Client: The target is a TetR/AcrR family transcriptional regulator from Streptomycetaceae: MSEKQPTAPGKRPGTAGGEPTAGEASSGKQRHGSGPSGPGTERPASARPRRRRQARGERRIEQLLEAAARVFGDHGYDGASTNAIAREAGVSPGTLYQFFPNKEAIAVELGGRLLDRMRETHGQVFTPENAMLPLAEALDRIVDPLTGFICHNPASLALMHAPGAPAALADEHAALDSVFRARTAELIALRAPGLAPEQCARVAMLAYTFFTSGMELAMSHEGVEREAYVAELKAALHRYLAPLVGTEAPATR

The starting minibinder is: SVTFEDFEKMYKYTRELQLAQAAGDDDAFDEAFDKLYDLVKEKFGEDSNLAQKLLKVRKEYRASR

This is the structural model for those sequences.
């Protein structure tokens, strides 16, 4: 345990508080230009040192999380390491450690941000307008943005389904999935008012299972083959749902 | 147009209808049907696919009683 978070002495969290930026280690700079400000040299409000450091720190966190997303997406949660993340981000392991003490902390921060975006995508697809389309169009307008999210954020599968993923992410993901299944069951009930409520819930559960399992299968492929599996998944959802809920828009004749 | 509030009402009344149908509760069925059908007529018109499905559900329910 302690090896996973070595407290490296001499790391500079408190030293040099300040300053690094001098990224100008640029030696040899011609300082002739350090002359007094000319008239048009309005110093853009160079942030006070604390504000600049805070903004730089925030930007660095985003860079680190982008690298982590690639490493988790490529290797899974278990296959990722902080050293691989640091290398992907182009930073030293000590720099990464200043922001995140271990892989779990990185996964919690990245996974929380991915869940927030996934929750937003769910709100954008479960709208009255989409629910009232013909079945094929409704599936396109609901499924395609969710598919696009997963394809553009492959770390989401690696973090949300991995055994060893932090329990808080798994709990939050399960809560989001429960809302998604409830919304799906609502859509089924509205389009098939003669079904029993428990049948609507079972159909929603199977549709969700088909979607998630099919996306895991699709994401194990790339390029044209991935696209082909996504197309088969949507076709399978349509074939399963159409006899139960009909194919025509609820609002039209 | 259909608001989120309208959508939630349609779902609520649909669930009441489905529960009443499963229970064989004719009074609950009629009450849920009237609320749901009136809302669907208001939002989509009585010629809409959903309004016609509801009439078929009622016909089949009453025939089964």
């Amino acid at each position: 345990m302690s090896e996973k978070q070595p407290t490296a002495p001499g790391k500079r969290p408190g030293t040099a508080g300040g300053e690094p930026t001098a990224g100008e280690a640029s030696s040899g700079k011609q300082r002739h230009g350090s002359g007094p400000s000319g008239p048009g040299t309005e110093r853009p409000a160079s942030a006070r040192p604390r504000r600049r450091r805070q903004a730089r720190g925030e930007r660095r966190i985003e860079q680190l999380l982008e690298a982590a997303a690639r490493v988790f997406g490529d290797h899974g949660y278990d296959g990722a390491s902080t050293n691989a993340i640091a290398r992907e981000a182009g930073v030293s392991p000590g720099t990464l450690y200043q922001f995140f003490p271990n892989k779990e902390a990185i996964a919690v921060e990245l996974g929380g941000r991915l869940l927030d975006r996934m929750r937003e995508t769910h709100g954008q697809v479960f709208t009255p307008e989409n629910a009232m389309l013909p079945l094929a169009e409704a599936l396109d307008r609901i499924v395609d943005p969710l598919t696009g999210f997963i394809c553009h954020n492959p770390a989401s599968l690696a973090l949300m389904h991995a055994p060893g993923a932090p329990a808080a992410l798994a709990d939050e993901h399960a809560a989001l999935d429960s809302v998604f299944r409830a919304r799906t069951a609502e859509l089924i009930a509205l389009r098939a008012p003669g079904l029993a409520p428990e049948q609507c819930a079972r159909v929603a559960m199977l549709a969700y299972t088909f979607f998630t399992s099919g996306m895991e299968l699709a994401m194990s492929h790339e390029g044209v083959e991935r696209e082909a599996y996504v197309a088969e998944l949507k076709a399978a959802l349509h074939r399963y749902l159409a006899p139960l809920v009909g194919t025509e828009a609820p609002a039209t004749r | 147009s259909v608001t989120f509030e309208d959508f939630e009402k349609m779902y609520k009344y649909t669930r009441e209808l489905q529960l009443a149908q499963a229970a064989g509760d004719d009074d609950a069925f009629d009450e849920a049907f009237d609320k749901l059908y009136d809302l669907v007529k208001e939002k989509f018109g009585e010629d809409s696919n959903l309004a016609q499905k509801l009439l078929k559900v009622r016909k089949e329910y009453r025939a089964s009683r």

Consultant: Every structure and outcome here comes from computational prediction, with nothing measured in a lab.

Client: What does the replacement Q21M do in the binder's first helix?

Consultant: Computed binding goes up. Q21 only grazes the target's P193 and G194, whereas methionine settles against G194. Glycine leaves the loop backbone exposed, and a flexible, nonpolar side chain probably covers it better than an amide does. This candidate becomes the parent sequence, on which further replacements are made.

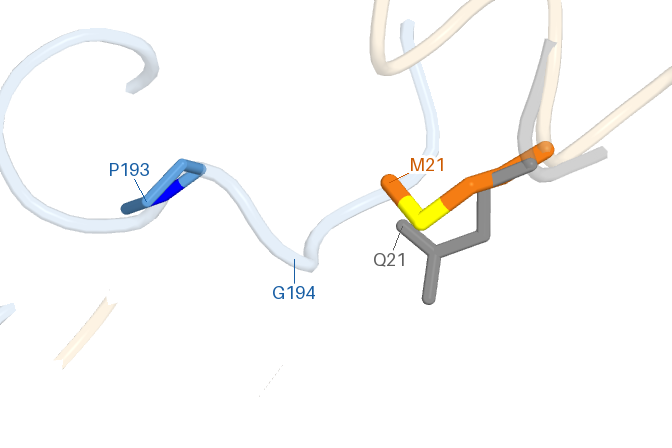
Q21M is shown beside target P193 and G194, with the old side chain gray, the new one orange and the target's residues blue. Dashes in these pictures mark polar contacts in a single prediction; the text follows the consensus of the predictions, so the two can differ.

Client: How about R65Q, at the binder's C-terminus?

Consultant: Predicted affinity stays about level. Neither arginine nor glutamine keeps in touch with the target, so the charge on this tail seems to matter little. The parent sequence keeps R65.

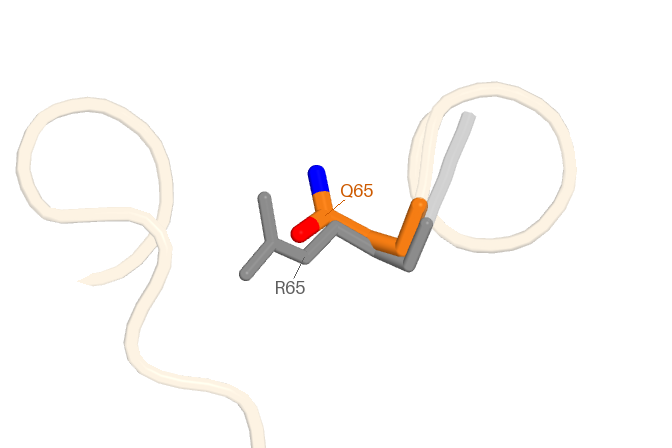
R65Q is shown with no target residue near enough to draw.

Client: What happens with L50F, in the third helix?

Consultant: The modelled interaction gets weaker. L50 rests against target P193 and P250 and forms a backbone-to-backbone hydrogen bond with P250. Phenylalanine preserves the P250 interactions but trades P193 for target L190. The larger, rigid ring may fit less well between the prolines, and leucine stays.

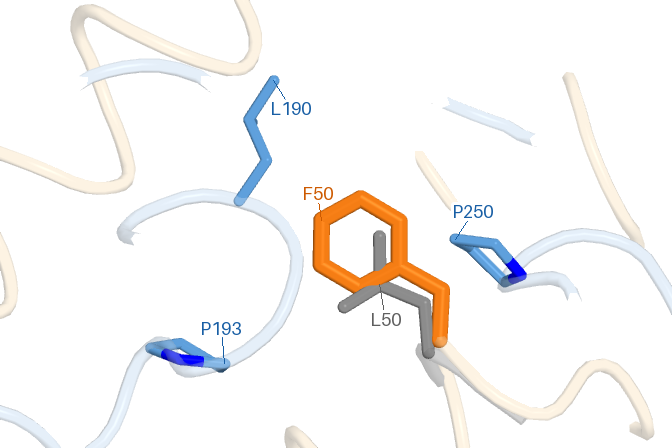
L50F appears with target L190, P193 and P250.

Client: And Q18K, in the first helix?

Consultant: That is a large predicted loss. Q18 hydrogen-bonds to the target backbone at A192, P193 and L195, and lies against L195 and P197. With lysine, the binder cannot be placed reliably, so its new contacts are unknown. Glutamine's amide both donates and accepts hydrogen bonds, which likely suits this loop in a way that lysine's charged, donor-only tip cannot. Q18 is retained.

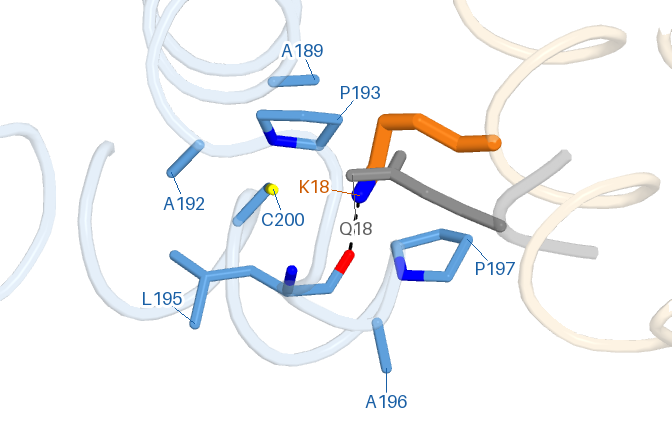
Q18K is drawn among target residues including A192, P193, L195 and P197.

Client: How does S48L fare, in the loop before the third helix?

Consultant: It underperforms in silico by a wide margin. Serine touches target A251; leucine reaches T252 as well, but the binder's neighboring D47 loses contact with target R253. A bulky side chain may disturb how this loop meets the target's tail, despite touching more of it. The parent sequence is unchanged.

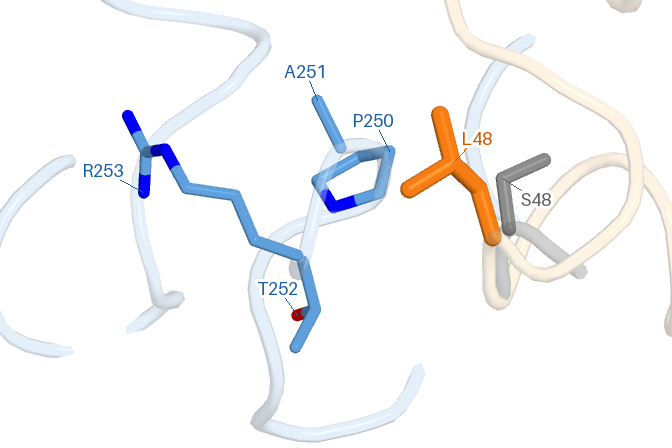
S48L is shown alongside target P250, A251, T252 and R253.

Client: What about F4I, near the start of the first helix?

Consultant: Computed binding hardly moves. F4 has no consistent contact in this parent sequence, while isoleucine leans on target P128. That added touch apparently contributes little, and the replacement is not carried forward.

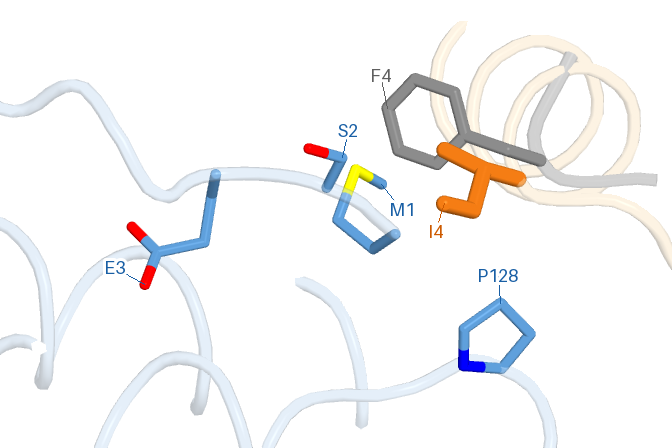
F4I appears with target M1, S2, E3 and P128.

Client: What comes of N49Q, where the third helix begins?

Consultant: Predicted affinity decreases. N49 hydrogen-bonds to the backbone of target A249, touches P250 and pairs its own backbone with that of T252. Glutamine spreads across target E248, P250, T252 and R253, with backbone bonds to P250 and T252, but loses the bond to A249. Its extra methylene may carry the amide past its partner, so the shorter reach looks more useful than the broader contact. N49 stays.

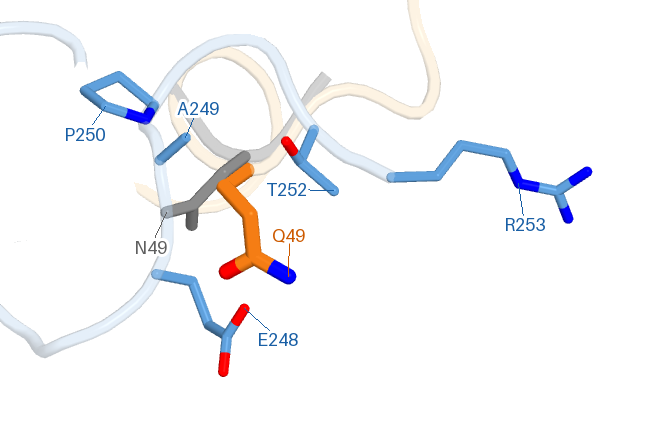
N49Q is drawn with target E248, A249, P250, T252 and R253.

Client: How does the candidate with Y11F, in the first helix, compare?

Consultant: Computed binding goes down. Tyrosine lies against target E186 and A189. Without the hydroxyl, the ring keeps E186, leaves A189 and meets target P128, L187 and L190. Those look like reasonable partners for phenylalanine, so the contacts do not readily explain the drop. The parent sequence keeps tyrosine.

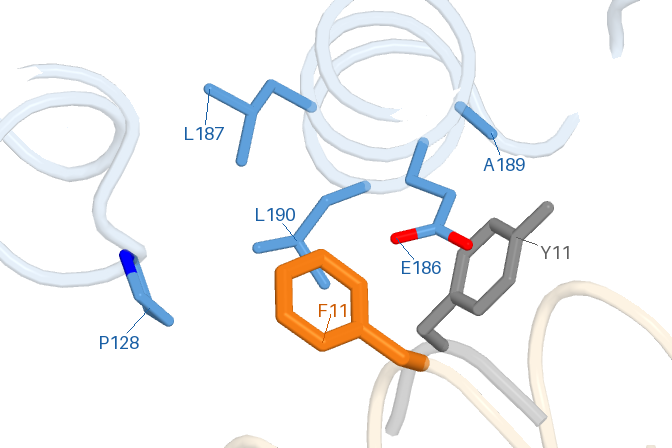
Y11F is shown with target P128, E186, L187, A189 and L190.

Client: And Y11R at the same position?

Consultant: The modelled interaction is about as strong as before. Arginine exchanges tyrosine's contacts for a salt bridge with target E186 and packing against L190. Elsewhere, binder F7 gains target T127 and binder F44 gains target P250, while binder L19 leaves target P197 and binder N49 loses its A249 hydrogen bond and P250 contact on the target's tail. These changes plausibly cancel, and the replacement is not adopted.

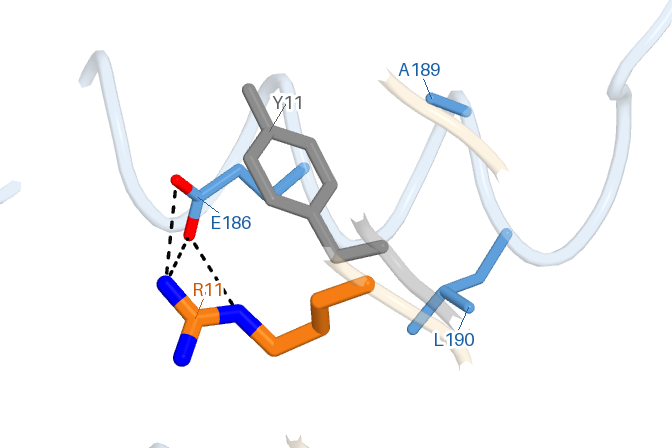
Y11R appears beside target E186, A189 and L190.

Client: What does L54Y do in the third helix?

Consultant: Predicted affinity decreases sharply. L54 sits against target P193, and the tyrosine candidate has no dependable bound arrangement. The likely difficulty is fitting a long, polar-tipped ring into a space that suits leucine. L54 remains.

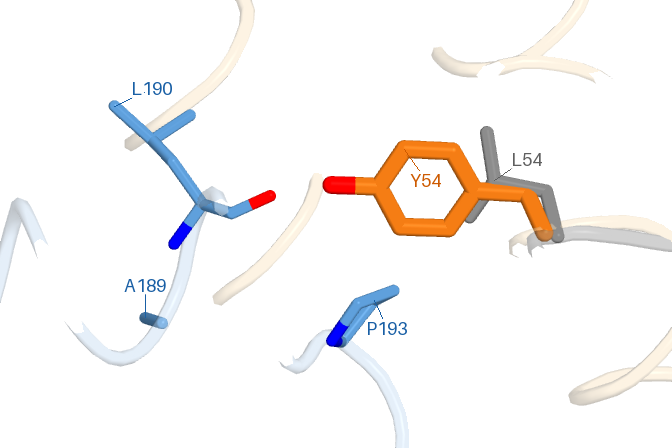
L54Y is shown with the variant laid onto the parent sequence's pose, near target A189, L190 and P193.

Client: What about E8I, in the first helix?

Consultant: This candidate underperforms in silico. Neither glutamate nor isoleucine holds a lasting contact with the target here, so the contacts leave the result unexplained. The parent sequence retains E8.

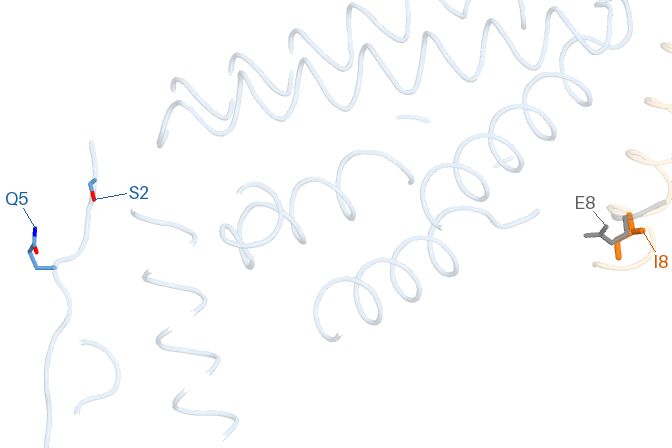
E8I is drawn with target S2 and Q5.

Client: And next door, F7L?

Consultant: It brings a large predicted gain. F7 contacts target P128, A131 and M132, while the smaller leucine keeps just P128 and A131. Binder V2 now reaches target M132, and binder Y11 gains target L187 and L190, although binder L50 loses target P193. Removing the ring may let the first helix settle more closely onto this hydrophobic patch. This candidate, carrying Q21M and F7L, becomes the parent sequence.

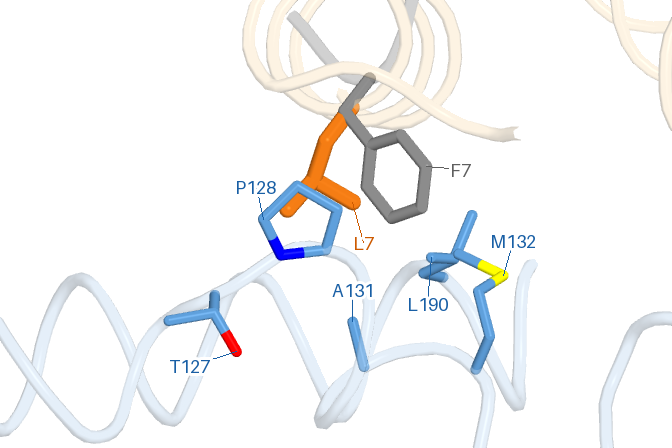
F7L appears among target T127, P128, A131, M132 and L190.

Client: What follows from reversing a charge with K59E, in the third helix?

Consultant: There is no appreciable change in computed binding. Neither side chain engages the target steadily, which probably explains why either charge is tolerated. K59 is kept.

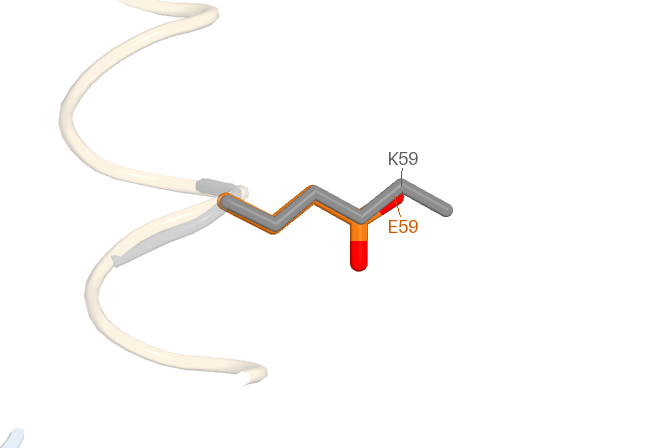
K59E is shown without target residues, as none lies close enough.

Client: How about Y61F, farther along that helix?

Consultant: It performs on a par with the parent sequence in silico. Neither ring makes a persistent target contact. Binder D47 gains a salt bridge with target R253, and binder Q18 stops packing against target P193, with no evident net effect. Y61 stays.

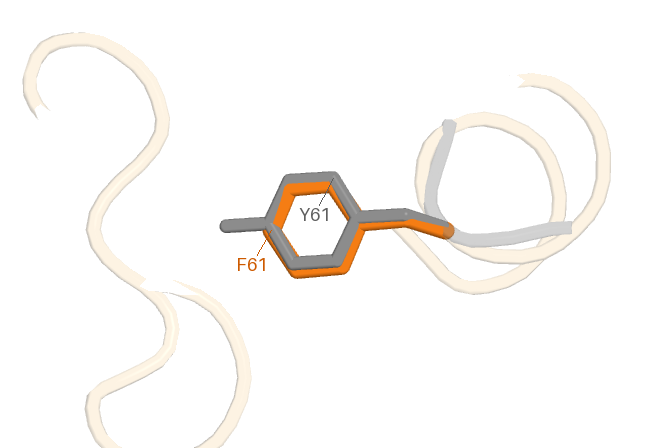
Y61F is pictured with no target residue within drawing range.

Client: What happens with Q18Y, back in the first helix?

Consultant: The modelled interaction gets much weaker. Glutamine's hydrogen bonds to the backbone of target A192, P193 and L195 disappear, and the binder docks differently, with tyrosine against target E104 and A168. Taken with Q18K, this suggests that the size and bonding pattern of glutamine help fix the whole binder in place. The parent sequence keeps Q18.

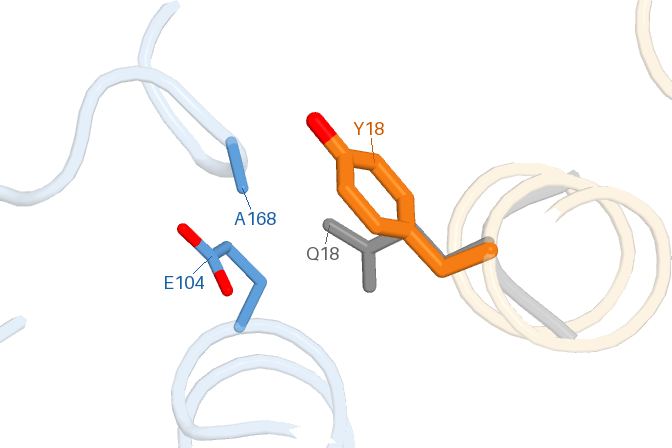
Q18Y is shown near target E104 and A168, with the old binder laid onto the new pose.

Client: How does E8Q fare?

Consultant: Computed binding goes down steeply. In the current parent sequence, E8 forms a salt bridge with target R183, though it also lies near the like-charged E186. Glutamine has a similar shape but no charge, and finds no steady partner. Binder V2, L7 and Y11 also lose target P128, A131 and L187, respectively, while binder F44 and L50 gain target P250 and P193. The salt bridge may therefore hold this end of the first helix down. E8 stays.

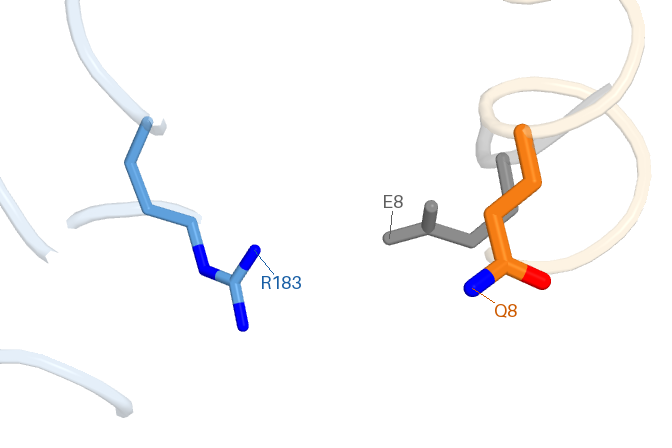
E8Q is drawn beside target R183.

Client: What does Y11F do now that the binder carries L7?

Consultant: Predicted affinity is essentially unchanged. Tyrosine already contacts target E186, L187 and L190; phenylalanine keeps these and adds R183, while binder V2 loses target M132. The hydroxyl seems dispensable here, although removing it is a predicted loss alongside F7. A replacement's effect can thus depend on its neighbors. The parent sequence still has Y11.

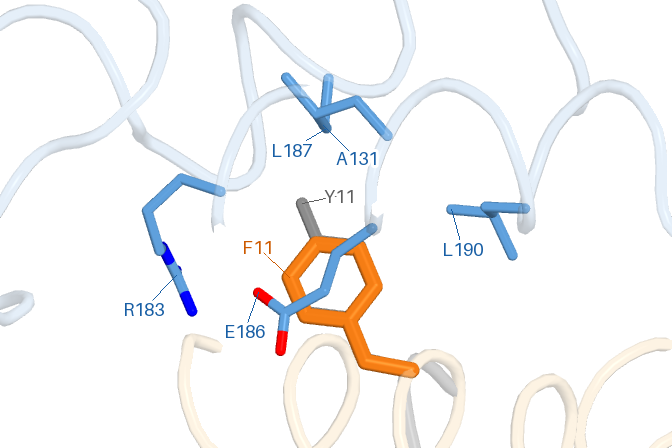
Y11F appears with target A131, R183, E186, L187 and L190.

Client: And E8Y?

Consultant: The result is a large predicted loss. The salt bridge to target R183 vanishes, and tyrosine makes no stable contact in its place. Binder Q18 also loses its hydrogen bond and packing with target P193, while binder F44 and L50 pick up target P250 and P193. Glutamine and tyrosine both lack the negative charge, making that the likely common cause, though it does not account for E8I in the earlier parent sequence, where no bridge is seen. E8 is kept.

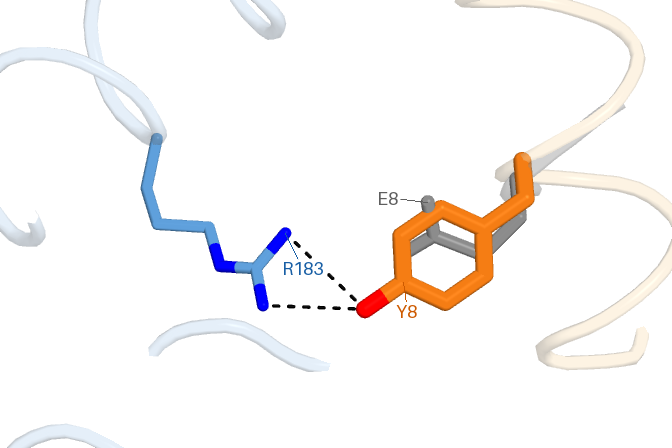
E8Y is shown next to target R183.

Client: Which design comes out best overall?

Consultant: The candidate combining F7L and Q21M far outperforms the starting design in silico, and its interface is predicted with confidence. Its sequence is: SVTFEDLEKMYKYTRELQLAMAAGDDDAFDEAFDKLYDLVKEKFGEDSNLAQKLLKVRKEYRASR

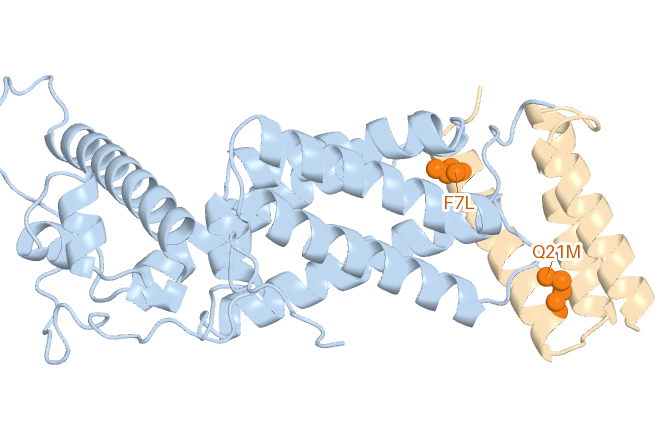
The whole final complex shows the target in pale blue and the binder in pale orange, with the side chains from F7L and Q21M as orange spheres.

Client: So what does this target want from a binder?

Consultant: The predictions favor well-placed hydrogen bonds to the target's exposed backbone, surrounded by modestly sized hydrophobic side chains. On the binder, that means glutamine at 18 for the target loop from A192 to L195, and asparagine at 49 for target A249. Binder K53 also bonds to the backbone of target R191 and V245, though no replacement tests it.

Around target P193, G194 and P250, the preferred binder residues are methionine at 21 and leucines at 50 and 54. Leucine at 7 suits target P128 and A131, and glutamate at 8 pairs with target R183. Binder position 11 is more tolerant, with either tyrosine or phenylalanine covering target L187 and L190 once L7 is present.

The predictions argue against aromatic bulk at binder positions 7, 50 and 54, leucine in place of the small serine at 48, a longer amide at 49, and giving up Q18 or E8. The replacements at 59, 61 and 65, which lack steady target contacts, make little difference. At the interface, fit appears to matter more than how much of the target a side chain touches.